Student: The target is a DUF695 domain-containing protein from Bacteroidota, with this sequence: MHEIEPFYNWRHLYTAEEDEQSPFFGREYSEFEYSNTVYNYYIHPQWDYFGAPNLYLKILFVDYDFNYAIIELIGEWNDAVENNIETLKREIIDDLEAHGIYKYILICENVLNFFSSDDSYYEEWWDDIKDEGGWIVALNMPEQTKQEFLTARLQNYVAVLEEPKWRTFQPQHLFNLVDNWMMKRLD

The starting minibinder is: MDLLERLMEMSEEELLAYFRNNYNEEELMELFQEVFDRWDEFPSPEGQAKIDKVESVTYDTIKEKRRQ

A model of the two together, with the target as the first chain:
């Protein structure tokens, strides 16, 4: 079984465990402590549990001066049975919003399935940030996940974008690219 | 050689000093946008490293000015 690690090339710039304003401040990680699987792979110890049984995340970068966060997710996003959007909003997003974050890049290339429910927490998230000129972008959703997301009409709150080369960028370049794409749409 | 191309030849230290002495925040935001608009004009690995450096120093200097 093959492990997938969260993206690690920006750790010299930012880690959530060292950020006093992050929900994961002080978190300690064991290289060999893995006890969970999603489908056919182990969840690497560097992924953070946030209250969802089959969805994990890693905050890759936060910039409090430009007011954005880049968050990578892995697993199954199940709003229908497990209400993952509520858990994400309450445990992670509300905390980031309280520190002035209103622009969110969600790296979704390892979100293998999405099961929709109603849109109320996505609407709440959008409502919290829209007056600041904020946005929410899901990047690189697998086709099945993307189709379910769009069928549920969640693109009204979370834009969908493809950027396969994102791993080659520094965080500010990825931000600049996404922000430019979003500003052109809102013209 | 235009301004962005000249900036791409400067060291990080030279860029910081130049931006601190010659640019306000609005001018740096305009440069940040220009770097985005022209990113693909310099496709070689060396060109990409240089424009990436300009972007990084521009970004850092904007943050510095916002904190003042």

Tutor: Every structure and binding outcome here is a computed prediction, not a measurement.

Student: Does Ser11→Thr + Glu34→Tyr loosen the binder's hold on the target?

Tutor: No, the predicted hold becomes firmer, and this design becomes the baseline. Neither position 11, in a loop, nor position 34, in helix 3, keeps contact with the target before or after. Elsewhere on helix 3, binder Phe32 now meets target Gln172, binder Phe36 meets target His173, and binder Gln33 hydrogen-bonds to target Asn176. The effect may be indirect, and neither swap can be credited alone.

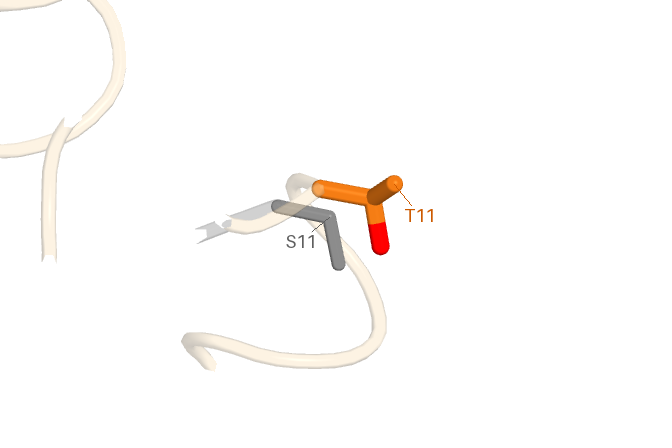
Ser11→Thr is shown with the old side chain gray and the new one orange; target residues would be blue, but none is close enough to draw. Dashes in these pictures mark polar contacts in a single prediction; the discussion ignores those that don't recur across predictions.

Student: Is Phe36→Tyr + Lys63→Thr a help, a hindrance, or neither?

Tutor: A predicted hindrance, so the baseline stays. Tyrosine at binder position 36 rests against target His173, Asn176, Leu177 and Asn180, just as phenylalanine does. In helix 4, the short, neutral threonine still touches target Asp65 but loses lysine's salt bridge to target Asp63 and its contact with target Phe66. That is a plausible cost, though tyrosine's added hydroxyl could also matter.

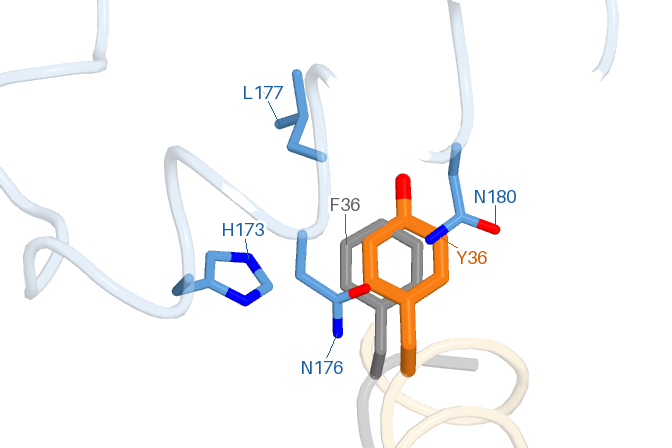
Phe36→Tyr is shown with target His173, Asn176, Leu177 and Asn180.

Student: Could Tyr59→Phe + Arg67→Lys weaken the interaction?

Tutor: Yes, it is predicted to weaken it greatly, and both swaps are dropped. In the baseline's helix 4, Tyr59 hydrogen-bonds to target Asp63 and Tyr68, while Arg67 forms a salt bridge with target Asp65. The variant cannot be placed reliably, so its contacts are unknown. Lysine keeps the charge but phenylalanine lacks the hydroxyl, which makes position 59 the likelier cause.

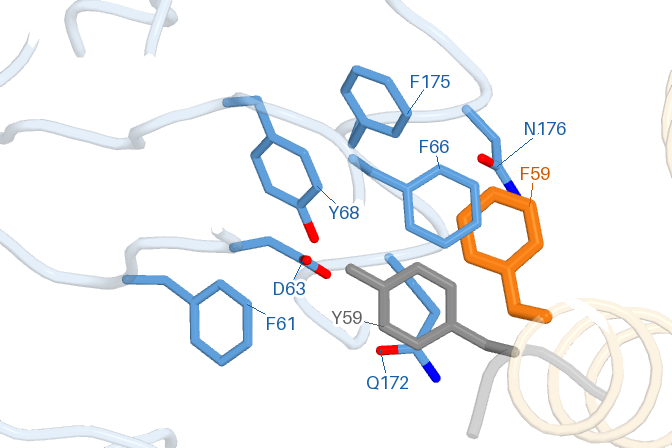
Tyr59→Phe is shown among target residues including Asp63, Phe66, Tyr68 and Gln172.

Student: If Trp39→Tyr were the only difference from the baseline, would binding remain the same?

Tutor: Yes, predicted binding is about the same, and Trp39 stays. Either ring on helix 3 lies against target His173, suggesting that a smaller aromatic can serve here. Binder Gln33 loses its hydrogen bond to target Asn176 at little apparent cost.

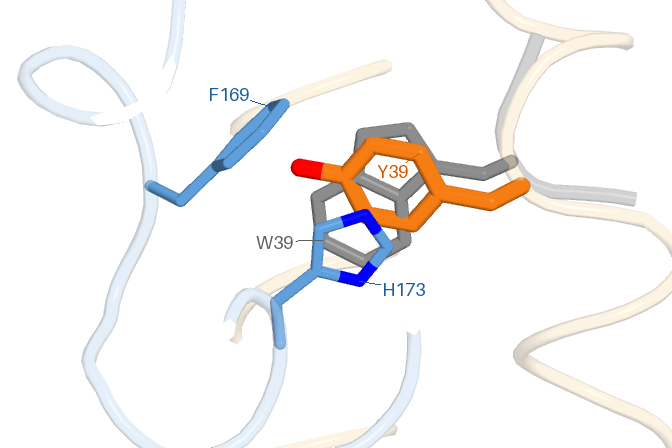
Trp39→Tyr is shown beside target Phe169 and His173.

Student: Suppose Phe32→Trp + Arg66→Glu were present. Would this be a poorer binder?

Tutor: Yes, a far poorer one in the prediction, so neither is kept. Binder Phe32 normally sits against target Gln172 and Asn176. Binder Arg66, in helix 4, touches target Phe66 and hydrogen-bonds to the backbone of target Asp65. No trustworthy arrangement emerges for the variant. Tryptophan might be too bulky, or glutamate might be repelled by the aspartate, but this round cannot separate those ideas.

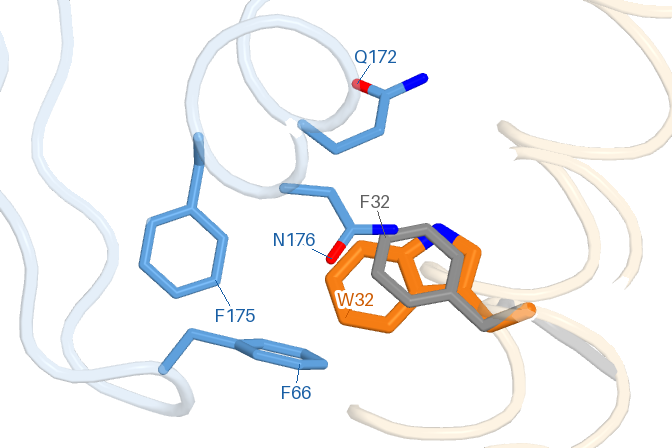
Phe32→Trp is laid onto the earlier design's pose, with target Phe66, Gln172, Phe175 and Asn176.

Student: Would Ser56→Arg + Tyr59→Ala be a step backward?

Tutor: Yes, modelled binding worsens sharply, and the baseline stands. Binder Ser56, in helix 4, only grazes target Gln170 and Gln172, and arginine finds no lasting partner there. Alanine at 59 still touches target Phe66 and Gln172 but cannot hydrogen-bond to target Asp63 and Tyr68. This again points toward the tyrosine, though the arginine may share the blame.

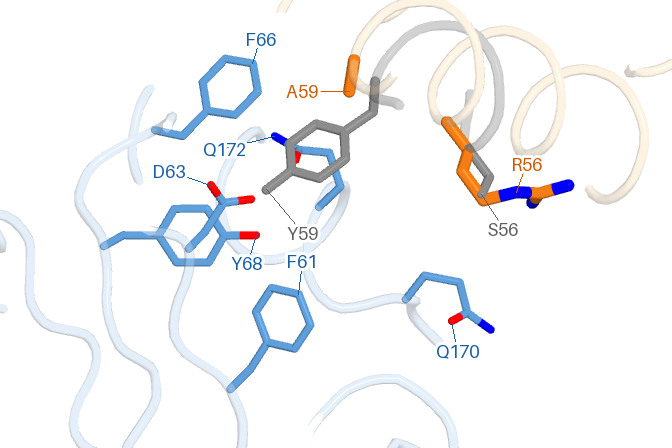
Tyr59→Ala + Ser56→Arg is shown with target residues including Asp63, Phe66, Tyr68, Gln170 and Gln172.

Student: Does Ile62→Phe + Arg66→Phe reduce how well the binder holds on?

Tutor: Yes, the computed hold is reduced, so both are discarded. Position 62, in helix 4, contacts target Phe66 with either side chain. The new ring at binder position 66 gives up arginine's contacts and merely brushes target Asp65. Binder Gln33 and Phe36 also lose touch with target Asn180, so the two added rings may shift how the helices sit.

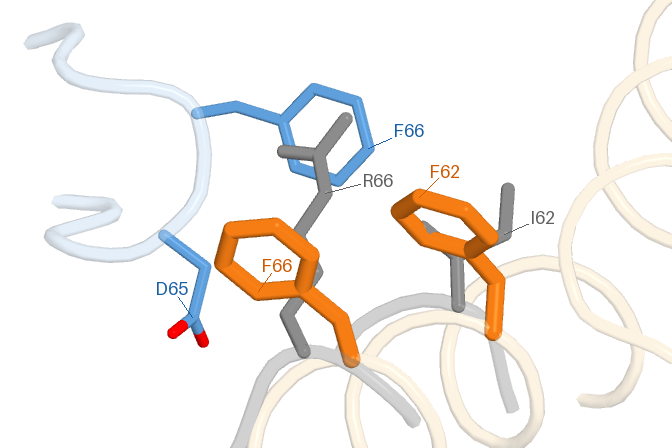
Arg66→Phe + Ile62→Phe on the binder is shown with target Asp65 and Phe66.

Student: What is the verdict on Met29→Gly + Phe32→Asn: help, hindrance, or neither?

Tutor: A hindrance to predicted binding, and the baseline is unchanged. Glycine removes the methionine's contact with target Phe66 and may make helix 3 less stable. Asparagine hydrogen-bonds to target Asn176 but does not replace the ring's packing against that residue and Gln172. Binder Tyr59 also loses its hydrogen bonds, so perhaps these hydrophobic side chains help position it.

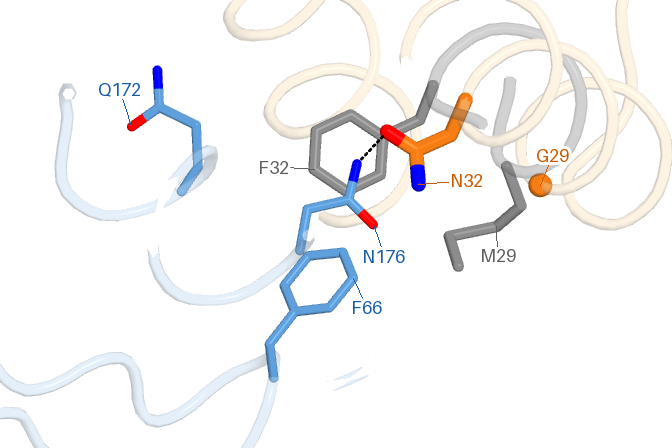
Phe32→Asn + Met29→Gly is shown with target Phe66, Gln172 and Asn176.

Student: Could Arg66→Ser weaken the interaction?

Tutor: Unlikely; it is expected to strengthen it, and Ser66 joins the baseline. Serine hardly reaches target Asp65, giving up arginine's backbone hydrogen bond there and its contact with target Phe66. Meanwhile, binder Trp39 gains contact with target Phe169, and binder Glu55 hydrogen-bonds to target Gln172. Both gains also appear in the unfavorable Ile62→Phe + Arg66→Phe round, so the contacts do not fully explain the improvement.

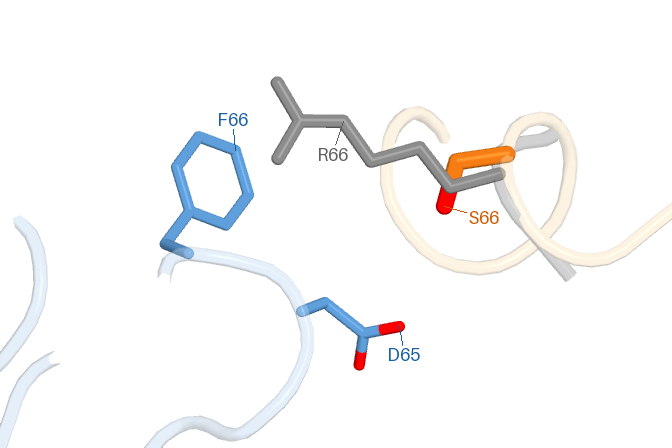
Arg66→Ser on the binder is shown with target Asp65 and Phe66.

Student: With only Phe32→Ser + Lys63→Arg added to that baseline, would binding remain the same?

Tutor: No, predicted binding falls steeply, and neither carries forward. Arginine preserves lysine's salt bridge to target Asp63 and its contacts with target Asp65 and Phe66, and adds a hydrogen bond to target Gln172. Serine at 32 loses the ring's contacts with target Gln172 and Asn176. The missing ring seems the likelier cause, although that swap is not isolated.

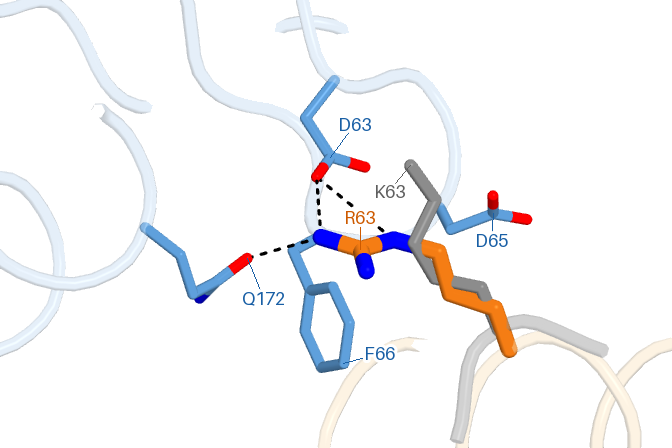
Lys63→Arg on the binder is shown with target Asp63, Asp65, Phe66 and Gln172.

Student: Suppose the binder carried Tyr23→Phe. Would it bind more poorly?

Tutor: No, it is predicted to be about as good as before, and Tyr23 remains. Neither residue at this loop position stays in touch with the target, which may be why removing the hydroxyl matters so little.

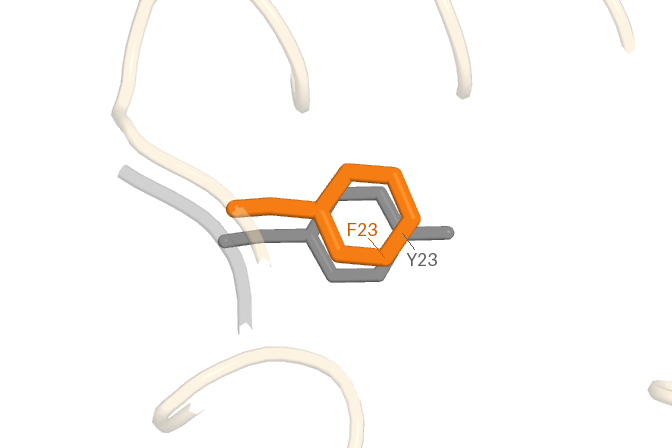
Tyr23→Phe is shown with no target residue near enough to draw.

Student: Would Gln48→Arg + Glu55→Gln set the binder back?

Tutor: No, it is a predicted step forward, and both helix 4 swaps enter the baseline. Position 48 has no lasting target contact either way. Glutamine at 55 keeps glutamate's hydrogen bonds to target Gln172 and His173 and adds one to target Gln170, which also gains a backbone hydrogen bond with binder Asp52. An amide both donates and accepts hydrogen bonds, which may suit this polar patch. The pair also makes the binder less negative, so credit cannot go to one swap.

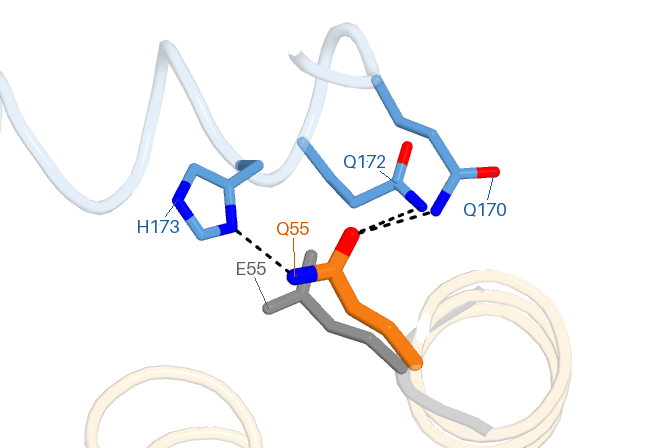
Glu55→Gln is shown with target Gln170, Gln172 and His173.

Student: Does Phe36→Ala lessen the binder's grip?

Tutor: Yes, the modelled grip is much weaker, so Phe36 stays. Its ring spans target His173, Asn176 and Leu177, whereas alanine reaches only Asn176. Binder Gln55 also loses its hydrogen bonds to target Gln170 and Gln172. Binder Phe32 picks up new contacts, evidently without compensating. As a lone swap, this is good evidence that position 36 needs bulk against the target helix.

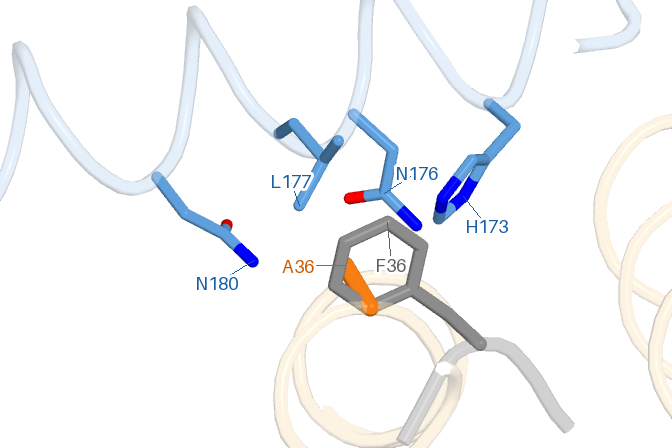
Phe36→Ala is shown with target His173, Asn176, Leu177 and Asn180.

Student: Does Tyr59→Lys help, hinder, or do neither?

Tutor: It severely hinders predicted binding and is not kept. Tyrosine lies against target Asp63, Phe66 and Gln172 while hydrogen-bonding to Asp63 and Tyr68. Lysine could in principle pair with the aspartate, but the variant has no dependable placement. Together with the phenylalanine and alanine rounds, this suggests that the site favors a ring and a hydroxyl together.

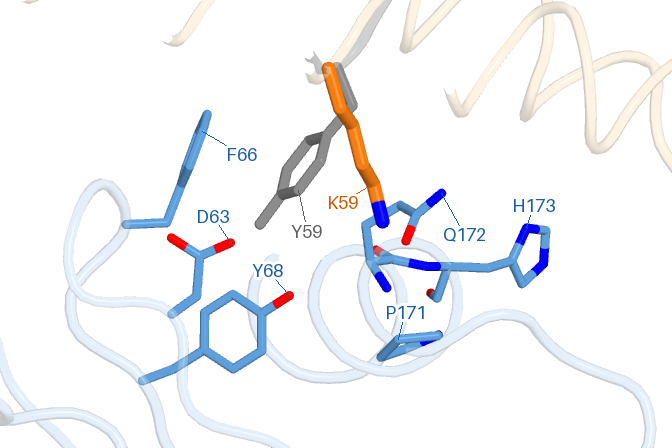
Tyr59→Lys is laid onto the earlier design's pose, with target residues including Asp63, Phe66, Tyr68 and Gln172.

Student: If Gln55→Ala + Ser56→Ala were the only change, would binding hold steady?

Tutor: No, it is predicted to drop greatly, and the baseline is retained. In that baseline, both binder residues hydrogen-bond to target Gln170 and Gln172, and Gln55 also bonds to target His173. The variant's position is too uncertain to read contacts from. Alanine's methyl group cannot make such bonds, so losing this network is a reasonable explanation.

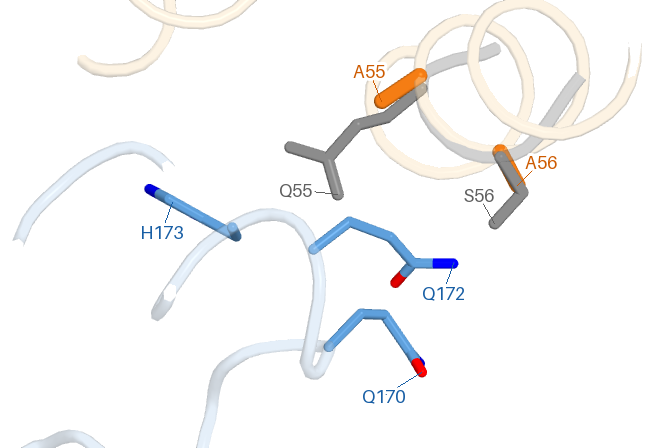
Gln55→Ala + Ser56→Ala is shown with target Gln170, Gln172 and His173.

Student: Which design comes out best overall?

Tutor: The one carrying Ser11→Thr + Glu34→Tyr + Gln48→Arg + Glu55→Gln + Arg66→Ser. It is predicted to bind far better than the start, with a confidently modelled interface. Its sequence is: MDLLERLMEMTEEELLAYFRNNYNEEELMELFQYVFDRWDEFPSPEGRAKIDKVQSVTYDTIKEKSRQ

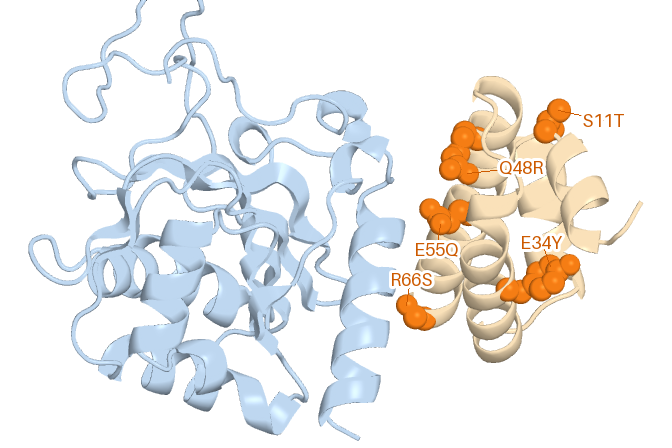
The whole final complex is shown with the target pale blue, the binder pale orange, and side chains that differ from the start as orange spheres.

Student: So what does this target want from a binder?

Tutor: The predictions favor aromatic packing from helix 3 and a polar network from helix 4. The clearest needs are binder Phe36, against target His173, Asn176 and Leu177, and binder Tyr59, bonding to target Asp63 and Tyr68. Paired swaps also support phenylalanine at 32, glutamine and serine at 55 and 56 facing target Gln170 and Gln172, and a positive residue at 63 facing target Asp63.

The best design also keeps Met29 and Ile62 against target Phe66, Gln33 bonded to target Asn176 and Asn180, and Arg67 paired with target Asp65, though none is tested alone. Position 39 accepts tryptophan or tyrosine, and position 66 does better with a small serine than with arginine. The predictions argue against shrinking Phe36 or replacing Tyr59 and, less directly, against changing Phe32 or stripping the polar groups from positions 55 and 56.